A binder for this site has to cover exposed hydrocarbon while satisfying the polar groups scattered through it. The target, a carboxypeptidase regulatory-like domain-containing protein from Pirellulaceae, presents strands and loops where methionine, leucine and tryptophan lie among carboxylates, amides and glycine backbone. Burying the greasy groups generally pays, but burying a polar group without a partner has a cost.

The target sequence is: MEFFRLAPYQAMFLLLCVGAISGCSQGPVTFPITGSVTLDGKPLQDGTIMFSSTENGNEMAEGKIIEGTYTLECTAGAKTVQVGGYTAEKKIVPWQYLSQDSSLSANVSQEAEINFELTSKQKRRR

The starting binder is a nanobody, numbered sequentially along its chain: QVQLVETGGGLVQPGGSLRLSCTASGFTGKIHLMTWYRQAPGKQRELVAVIWPSTGIENYTDSVRGRFTISRDNTKNMVYLQMNSLKPEDTAVYYCNVNNNNSWGQGTQVTVSS

Predicted starting complex, target first:
């Protein structure tokens, strides 16, 4: 008696049903965002990335940057993005990406990969 | 309603030290970001230091790196700025902020002159 090509089929069928039920969740809708962060082409070894809603100033989503990648969950909408941290070579993210006037932005409407390529050669402009 | 109160400023000679304190009250939710800014007469407010409580990462503007240290009290909603080797160009009103709050405190005056 072969044991169960049917068991794998039933497990797959069960997983599909669970996935459908999860789609009816209540509460605020958030999307998983992943991505990479580099400074002058090198991964940000350790850091923090924060997405702040431009419409709802109290809505913030934060993720750790570990070996150049991050994951966070945030609501839909236009976001200002702030990044702090350093590369493996101890090069520090420039201050213009740390302030609330950061030029980094994102628009979130679904699960996405969003990457940030920072440069230390940006000239101070206020 | 969020309230930010800065203390610890004063008049010091060049090369001196001061420690600024900031008390943040009236907010709800998680603190993601704590910052110090300063504004010299006739200048725009500029970022000085930032700390990210979740990671403990600190960043500084170039003009204060190695001289200023931002820190926080994990048991209270307090943030500090230790300022060493003070220079006349550090003369400004210093302001703290939490989570990019839209309202500012009155700040604390730091004056460095001989």
């Amino acid at each position: 008696m072969e044991f169960f090509r049917l068991a794998p089929y039933q497990a797959m069928f069960l997983l599909l049903c669970v996935g459908a039920i999860s789609g009816c969740s209540q509460g605020p809708v958030t999307f998983p965002i992943t991505g990479s962060v580099t400074l002058d082409g090198k991964p940000l070894q350790d850091g923090t990335i924060m997405f702040s809603s431009t419409e709802n100033g109290n809505e913030m989503a934060e993720g750790k940057i570990i070996e150049g990648t991050y994951t966070l969950e945030c609501t839909a909408g236009a976001k200002t993005v702030q990044v702090g941290g350093y590369t493996a070579e101890k090069k520090i993210v420039p201050w213009q990406y740390l302030s609330q006037d950061s030029s980094l932005s994102a628009n979130v409407s679904q699960e996405a990969e969003i990457n940030f390529e920072l440069t230390s050669k940006q000239k101070r402009r206020r | 309603q969020v309230q930010l109160v800065e203390t610890g400023g004063g008049l010091v000679q060049p090369g001196g030290s001061l420690r600024l304190s900031c008390t943040a009250s009236g907010f709800t939710g998680k603190i993601h970001l704590m910052t110090w800014y300063r504004q010299a007469p006739g200048k725009q407010r500029e970022l000085v230091a930032v700390i990210w409580p979740s990671t403990g990462i600190e960043n500084y503007t170039d003009s204060v790196r190695g001289r200023f240290t931002i820190s926080r009290d994990n048991t209270k909603n307090m943030v500090y700025l230790q300022m060493n080797s003070l220079k006349p160009e550090d003369t400004a009103v210093y302001y703290c902020n939490v989570n990019n709050n839209n309202s500012w405190g009155q700040g604390t005056q730091v004056t460095v002159s001989s």

All structures and binding outcomes here are computed predictions, not measurements.

At the start, the binder's CDR1 rests H32 and L33 on target M50. In CDR2, W52 lies across target T48, M50 and Q82, while S54 and T55 hydrogen-bond to target E62 and T48 respectively. In CDR3, N100 hydrogen-bonds to target Q82. Each mutant is made from, and compared with, the best design so far, called the parent.

The first mutant combines L33I, S54F and N100M, and computed binding goes down sharply. The binder shifts, with I33 meeting target T48 instead of M50. F54 gives up the hydrogen bond to target E62 and only grazes D46, while M100 trades the bond to target Q82 for packing against M50 and L98. The new nonpolar contacts apparently cannot repay these losses, though no single substitution can be blamed.

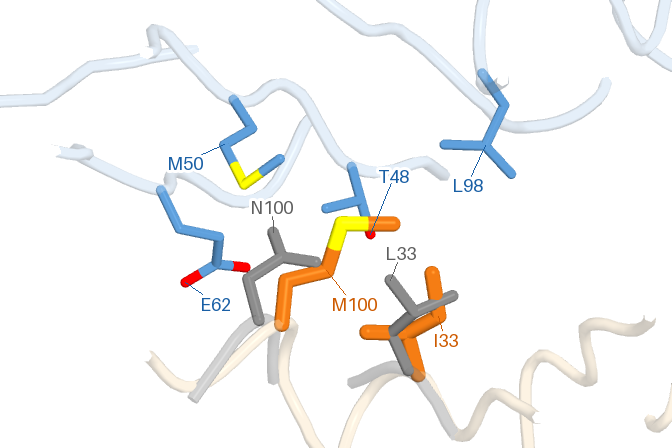
N100M and L33I near target T48, M50, E62 and L98, with the old binder overlaid on the new pose, old side chains in gray, new ones in orange and target residues in blue. Here and below, any dashes link polar atoms that lie close in one sampled model; the text follows the consensus of the predictions, so the two can differ.

With T55S alone, computed binding goes down. Serine keeps the hydrogen bond to target T48 but no longer leans on K64. Binder I57 also leaves target G85, although binder L47 gains target W95. Since the hydroxyl survives, threonine's methyl group seems to supply useful packing.

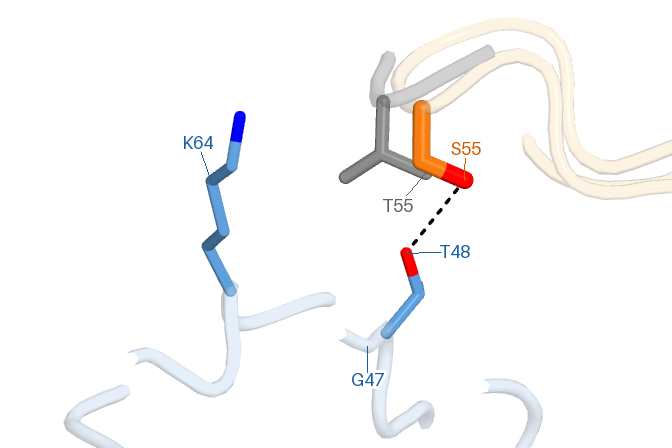
T55S beside target G47, T48 and K64.

N99Q lengthens a CDR3 amide by one carbon, and computed binding falls steeply. Either residue lies against target M60, but neighboring binder N100 loses its hydrogen bond to target Q82, and binder I57 loses target G85. The damage may therefore be indirect, with the longer side chain disturbing the fit around it.

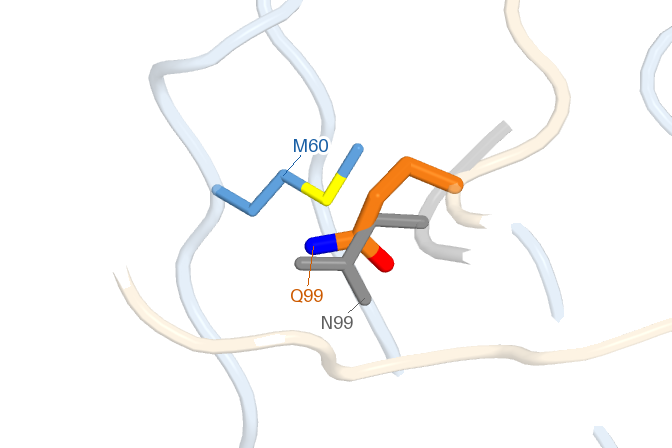
N99Q beside target M60.

Changing CDR2 with S54R, T55V and I57V sends computed binding up. Where serine bonded to target E62, R54 forms a salt bridge with target D46, hydrogen-bonds to T48 and the G47 backbone, and lies along K64. Arginine suits such a patch because its charged tip can donate to several oxygens while its stem packs. V55 gives up threonine's hydrogen bond and rests on target D46 and G47, and V57 stays on target G85. Binder L47 and V50 gain target W95, while binder H32 loses its hold on target M50, M60 and E62. This mutant becomes the parent, carrying all three substitutions forward.

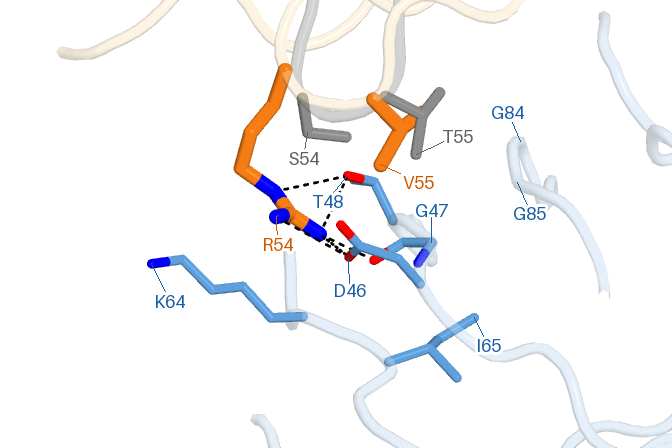
S54R and T55V near target D46, G47, T48 and K64, with the old binder overlaid on the new pose.

Reverting one of them, R54S, takes computed binding far down. Serine finds hydrogen bonds to target T48 and E62, plus a backbone bond to K64, but the salt bridge to D46 is gone. Binder W52 also loses a hydrogen bond to the backbone of target L98. This isolates arginine as important in the parent, though it does not tell us what either valine contributes.

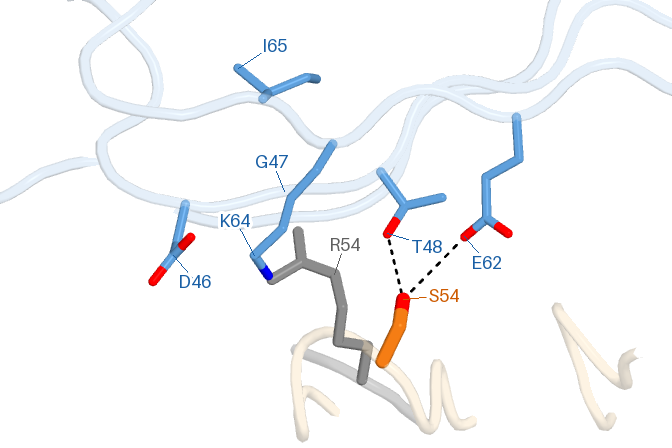
R54S among target D46, T48, E62 and K64.

With W52M, computed binding drops heavily. The parent's indole spreads over target T48, M50, Q82, V83, G84 and L98 and bonds to the L98 backbone. Methionine reaches only T48, G84 and L98 and has no side-chain donor. Binder R54 loses its salt bridge as well, suggesting that the broad, rigid ring helps position the rest of CDR2.

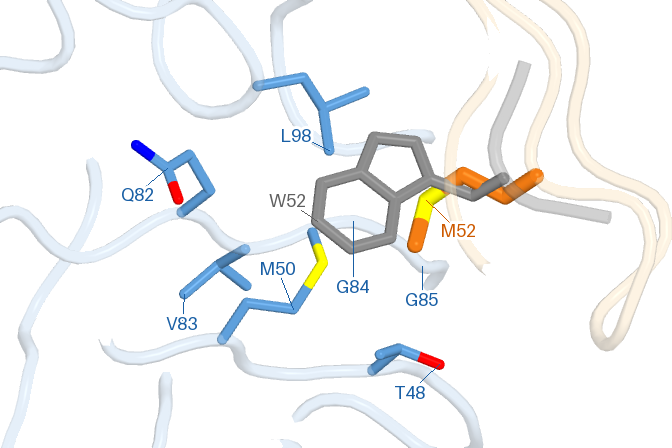
W52M against target T48, M50, Q82, G84 and L98.

The next mutant carries R54H, V55I and N99T, and its computed binding is much lower. No reliable bound arrangement emerges, so the new contacts are unknown. Histidine is shorter than arginine and mostly neutral, making it a doubtful partner for target D46, but the other substitutions may contribute.

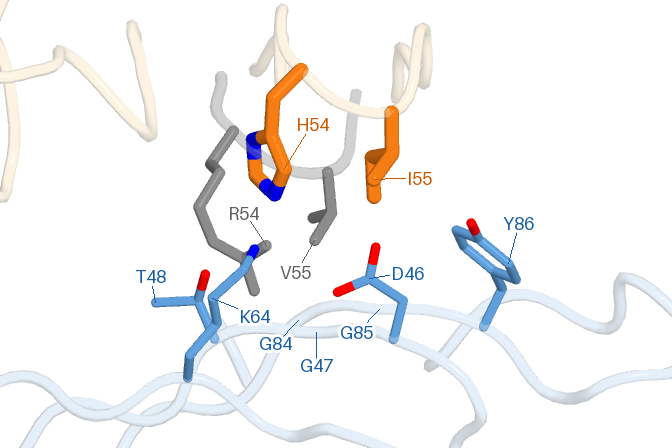
R54H and V55I near target D46, G47, T48 and K64.

R54L, V55N and N102Q together bring computed binding down a long way. L54 lies against target E62, G63 and K64 but cannot form a salt bridge. N55 takes over the hydrogen bonds to target G47 and T48, and binder K30 pairs with target E62, evidently without making up the difference. In CDR3, Q102 lets go of target G57 and N58, which asparagine held, so the cost may be spread over both loops.

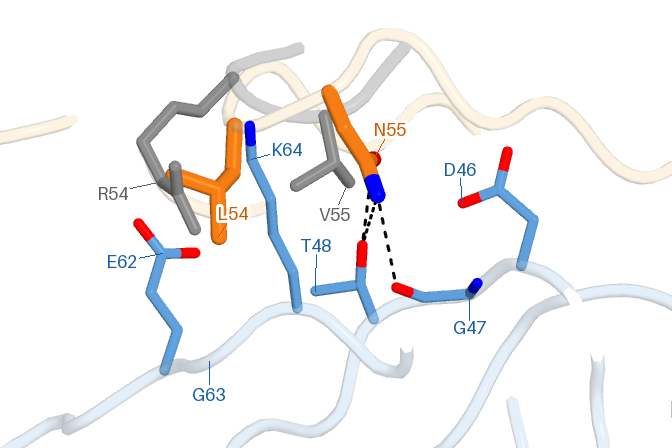
R54L and V55N near target G47, T48, E62 and K64, with the old binder overlaid on the new pose.

Replacing three asparagines through N59T, N100Y and N101F produces a large fall in computed binding. In the parent, N59 rests on target W95 and L98, while N100 and N101 hydrogen-bond to target Q82 and N58 respectively. The mutant cannot be placed with confidence, so it is only an inference that aromatic rings fit these polar spots poorly.

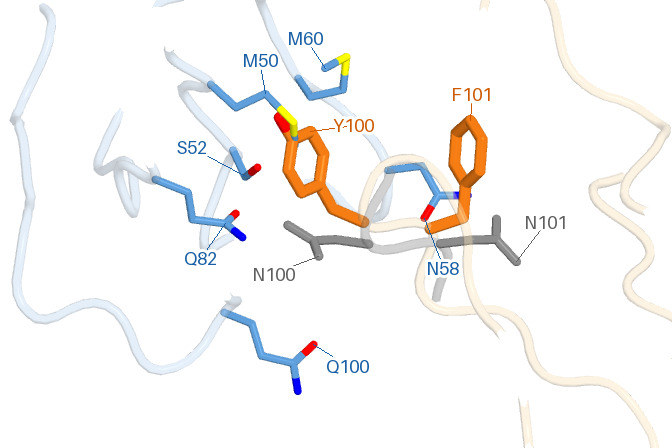
N100Y and N101F overlaid on the parent's pose, near target S52, N58, Q82 and Q100.

For L33H, V50I and N100G, computed binding is far below the parent's. The binder resettles, with H33 moving from target M50 to L98, and I50 keeping target L98 but losing W95. G100 makes a backbone bond with target Q100 but has no side chain to offer Q82. Although binder R54 gains a salt bridge to target E62, binder W52 loses target M50, Q82 and its bond to L98. Unseating the tryptophan plausibly outweighs the gains.

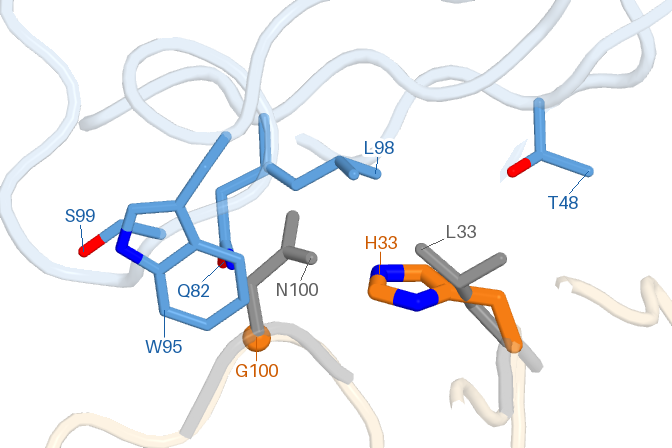
N100G and L33H near target Q82, W95 and L98, with the old binder overlaid on the new pose.

When R54S is joined by N101G and N102D, computed binding goes down greatly. There is no dependable structure to inspect. R54S is already costly alone, so this mutant says little about changing the CDR3 asparagines that face target G57 and N58.

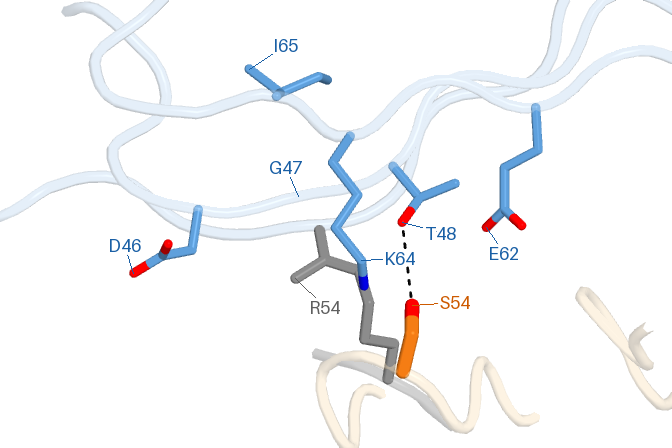
R54S with target D46, G47, T48 and E62.

N59S shortens a CDR2 side chain, and computed binding goes up. Serine stays against target W95 and gives up L98. The gains lie elsewhere: binder T35 hydrogen-bonds to target Q100, binder L47 packs against that same glutamine, and binder H32 returns to target M50. A smaller residue may let the nanobody settle closer to this target loop. The mutant becomes the parent, adding S59 to R54, V55 and V57.

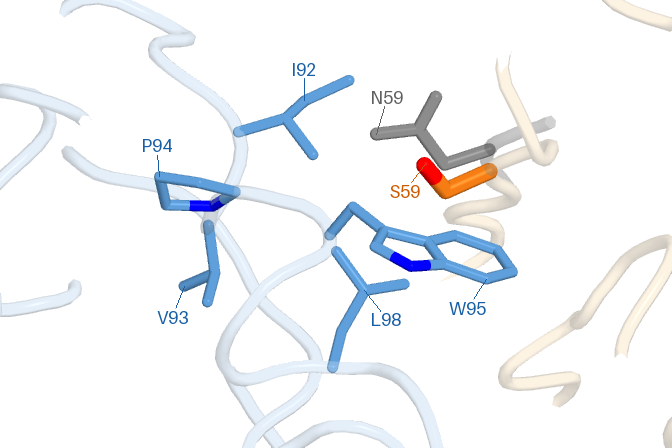
N59S beside target I92, V93, P94, W95 and L98.

On this parent, V57M, S59T and N100F lower computed binding drastically. The binder moves, M57 meets target G47 instead of G84, G85 and I92, and T59 only brushes target W95 and L98. N100 had been hydrogen-bonding to target S52, Q82 and Q100, whereas phenylalanine covers M50 and those glutamines without bonding to them. Binder T35 and L47 also lose target Q100. Unsatisfied polar groups are one likely cost.

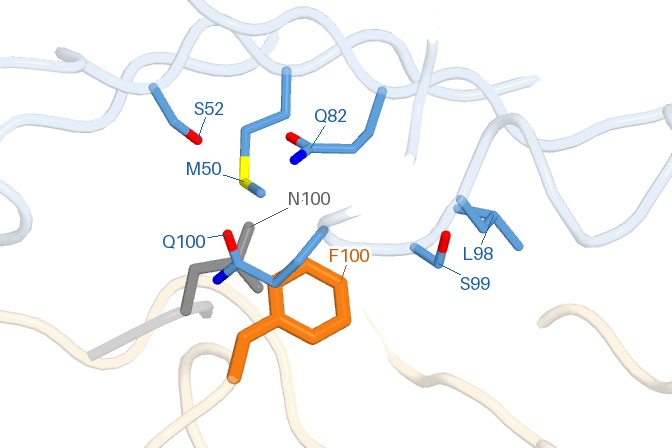
N100F among target M50, S52, Q82 and Q100.

W52Y exchanges one aromatic for another, and computed binding plunges. The prediction settles on no trustworthy complex. Tyrosine has a smaller ring and a differently placed donor, so this result and W52M together suggest that the surface around target G84 and L98 calls for the indole's particular shape.

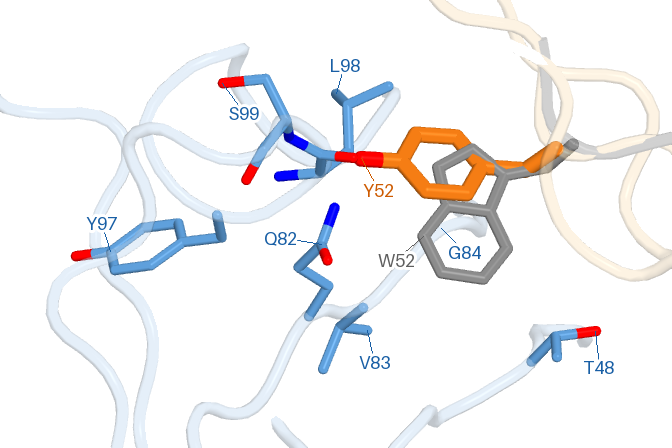
W52Y overlaid on the parent's pose, near target T48, Q82, G84 and L98.

W52S, V55D and N102H lead to a steep drop in computed binding. The binder's placement is uncertain, leaving only chemical reasoning. Serine removes nearly all of the tryptophan's packing surface, and D55 would bring a negative charge next to target D46. The effect of H102 cannot be separated from these.

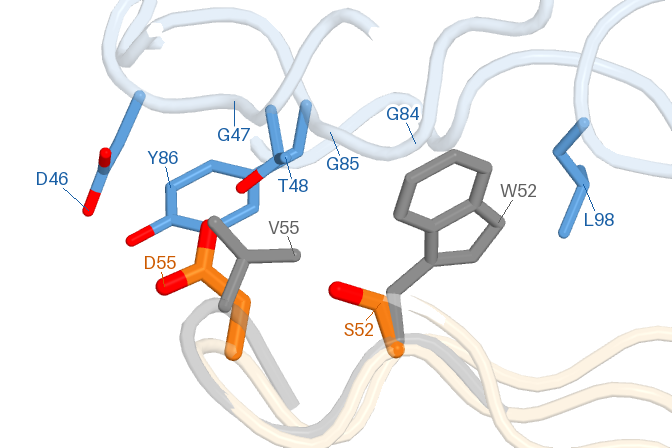
W52S and V55D overlaid on the parent's pose, near target D46, G47, G84 and L98.

R54T, made alone, sends computed binding far down. No convincing pose is found. Like serine, threonine offers a short, neutral hydroxyl, which presumably cannot replace arginine's reach to target D46, G47 and T48.

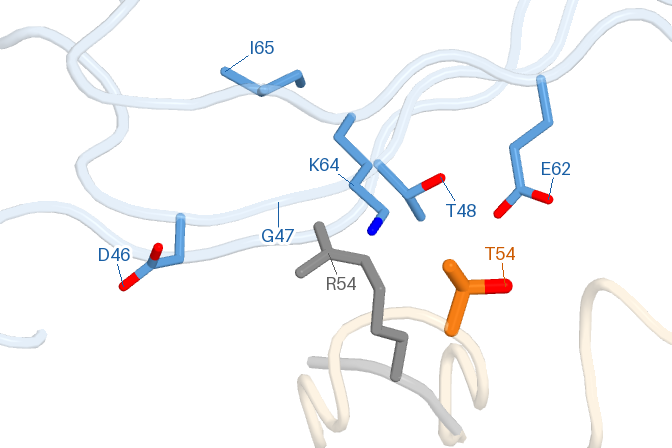
R54T near target D46, G47, T48 and K64.

With R54K, S59T and N101Y, computed binding again goes down severely. The complex is too uncertain for contacts to be read. Lysine keeps the positive charge but lacks arginine's flat array of donors. Charge alone may be insufficient, although the accompanying substitutions prevent a clean test.

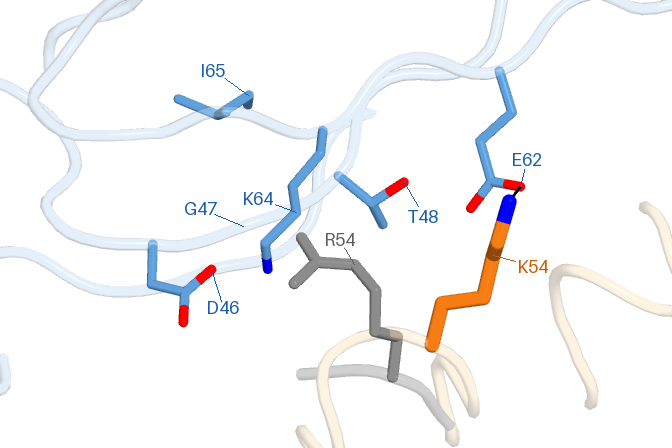
R54K near target D46, T48, E62 and K64.

Combining E58Y, N100A and N102P cuts computed binding by a wide margin. Y58 makes only glancing contact with target I92, from a position that had no stable partner. A100 loses the hydrogen bonds to target S52, Q82 and Q100, and P102, which has no backbone NH, leaves target G57 and N58. The binder shifts and its T35 and L47 lose target Q100, consistent with CDR3 helping to hold the whole interface in place.

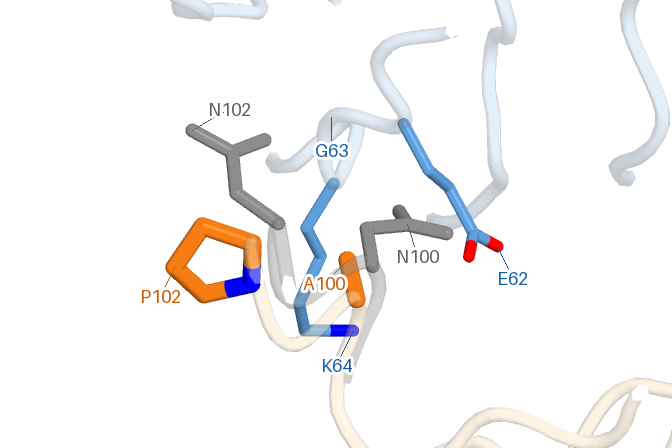
N100A and N102P with target E62, G63 and K64, the old binder overlaid on the new pose.

In the mutant bearing L33Q, W52F and V55S, computed binding goes down markedly. No credible binding mode is obtained, so the new contacts cannot explain the result. Phenylalanine is smaller than tryptophan and has no ring NH to offer the backbone of target L98. The other two substitutions put polar side chains where the parent's L33 covers target M50 and its V55 rests on target D46 and G47. Given the results for W52M and W52Y, losing the indole is a likely cause, though its share cannot be separated here.

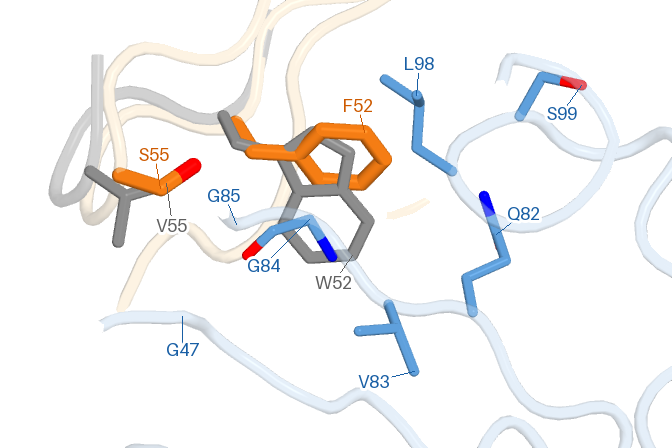
W52F and V55S overlaid on the parent's pose, near target G47, Q82, G84 and L98.

The best design overall carries S54R, T55V, I57V and N59S. Its computed binding is far above that of the start, and its interface is predicted with confidence.

Its sequence is: QVQLVETGGGLVQPGGSLRLSCTASGFTGKIHLMTWYRQAPGKQRELVAVIWPRVGVESYTDSVRGRFTISRDNTKNMVYLQMNSLKPEDTAVYYCNVNNNNSWGQGTQVTVSS

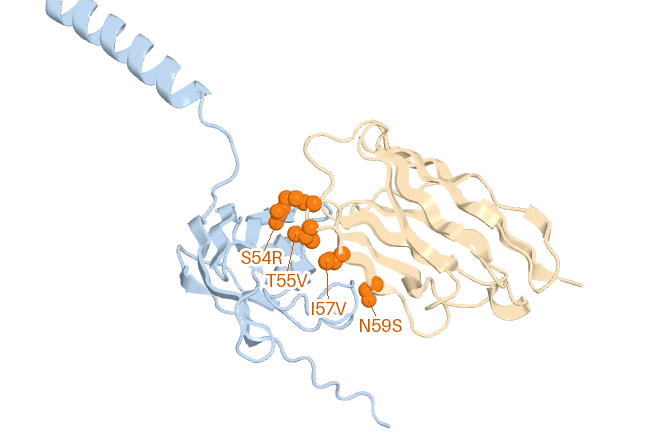
The final complex, with the target in pale blue, the binder in pale orange and side chains that differ from the start as orange spheres.

Against this target, the predictions favor an interface carried by binder W52 and R54. Position 52 wants tryptophan, broad enough to cover the target's strands while bonding to the L98 backbone. Position 54 wants arginine, to pair with target D46 and bond to G47 and T48. Around these, the predictions favor compact residues: serine at 59 beside target W95, and valines at 55 and 57 against the target's glycine-containing strands, although the valines' own contributions are not isolated.

Binder L33, L47 and V50 supply nonpolar cover for target M50, W95 and L98. In CDR3, the predictions favor keeping short amides, with N100 facing target S52, Q82 and Q100, and N102 facing target G57 and N58, though both are only ever changed alongside other residues. They disfavor shrinking the ring at 52, putting a short or neutral residue at 54, lengthening the amide at 99, and combinations that trade hydrogen bonds for hydrophobic bulk.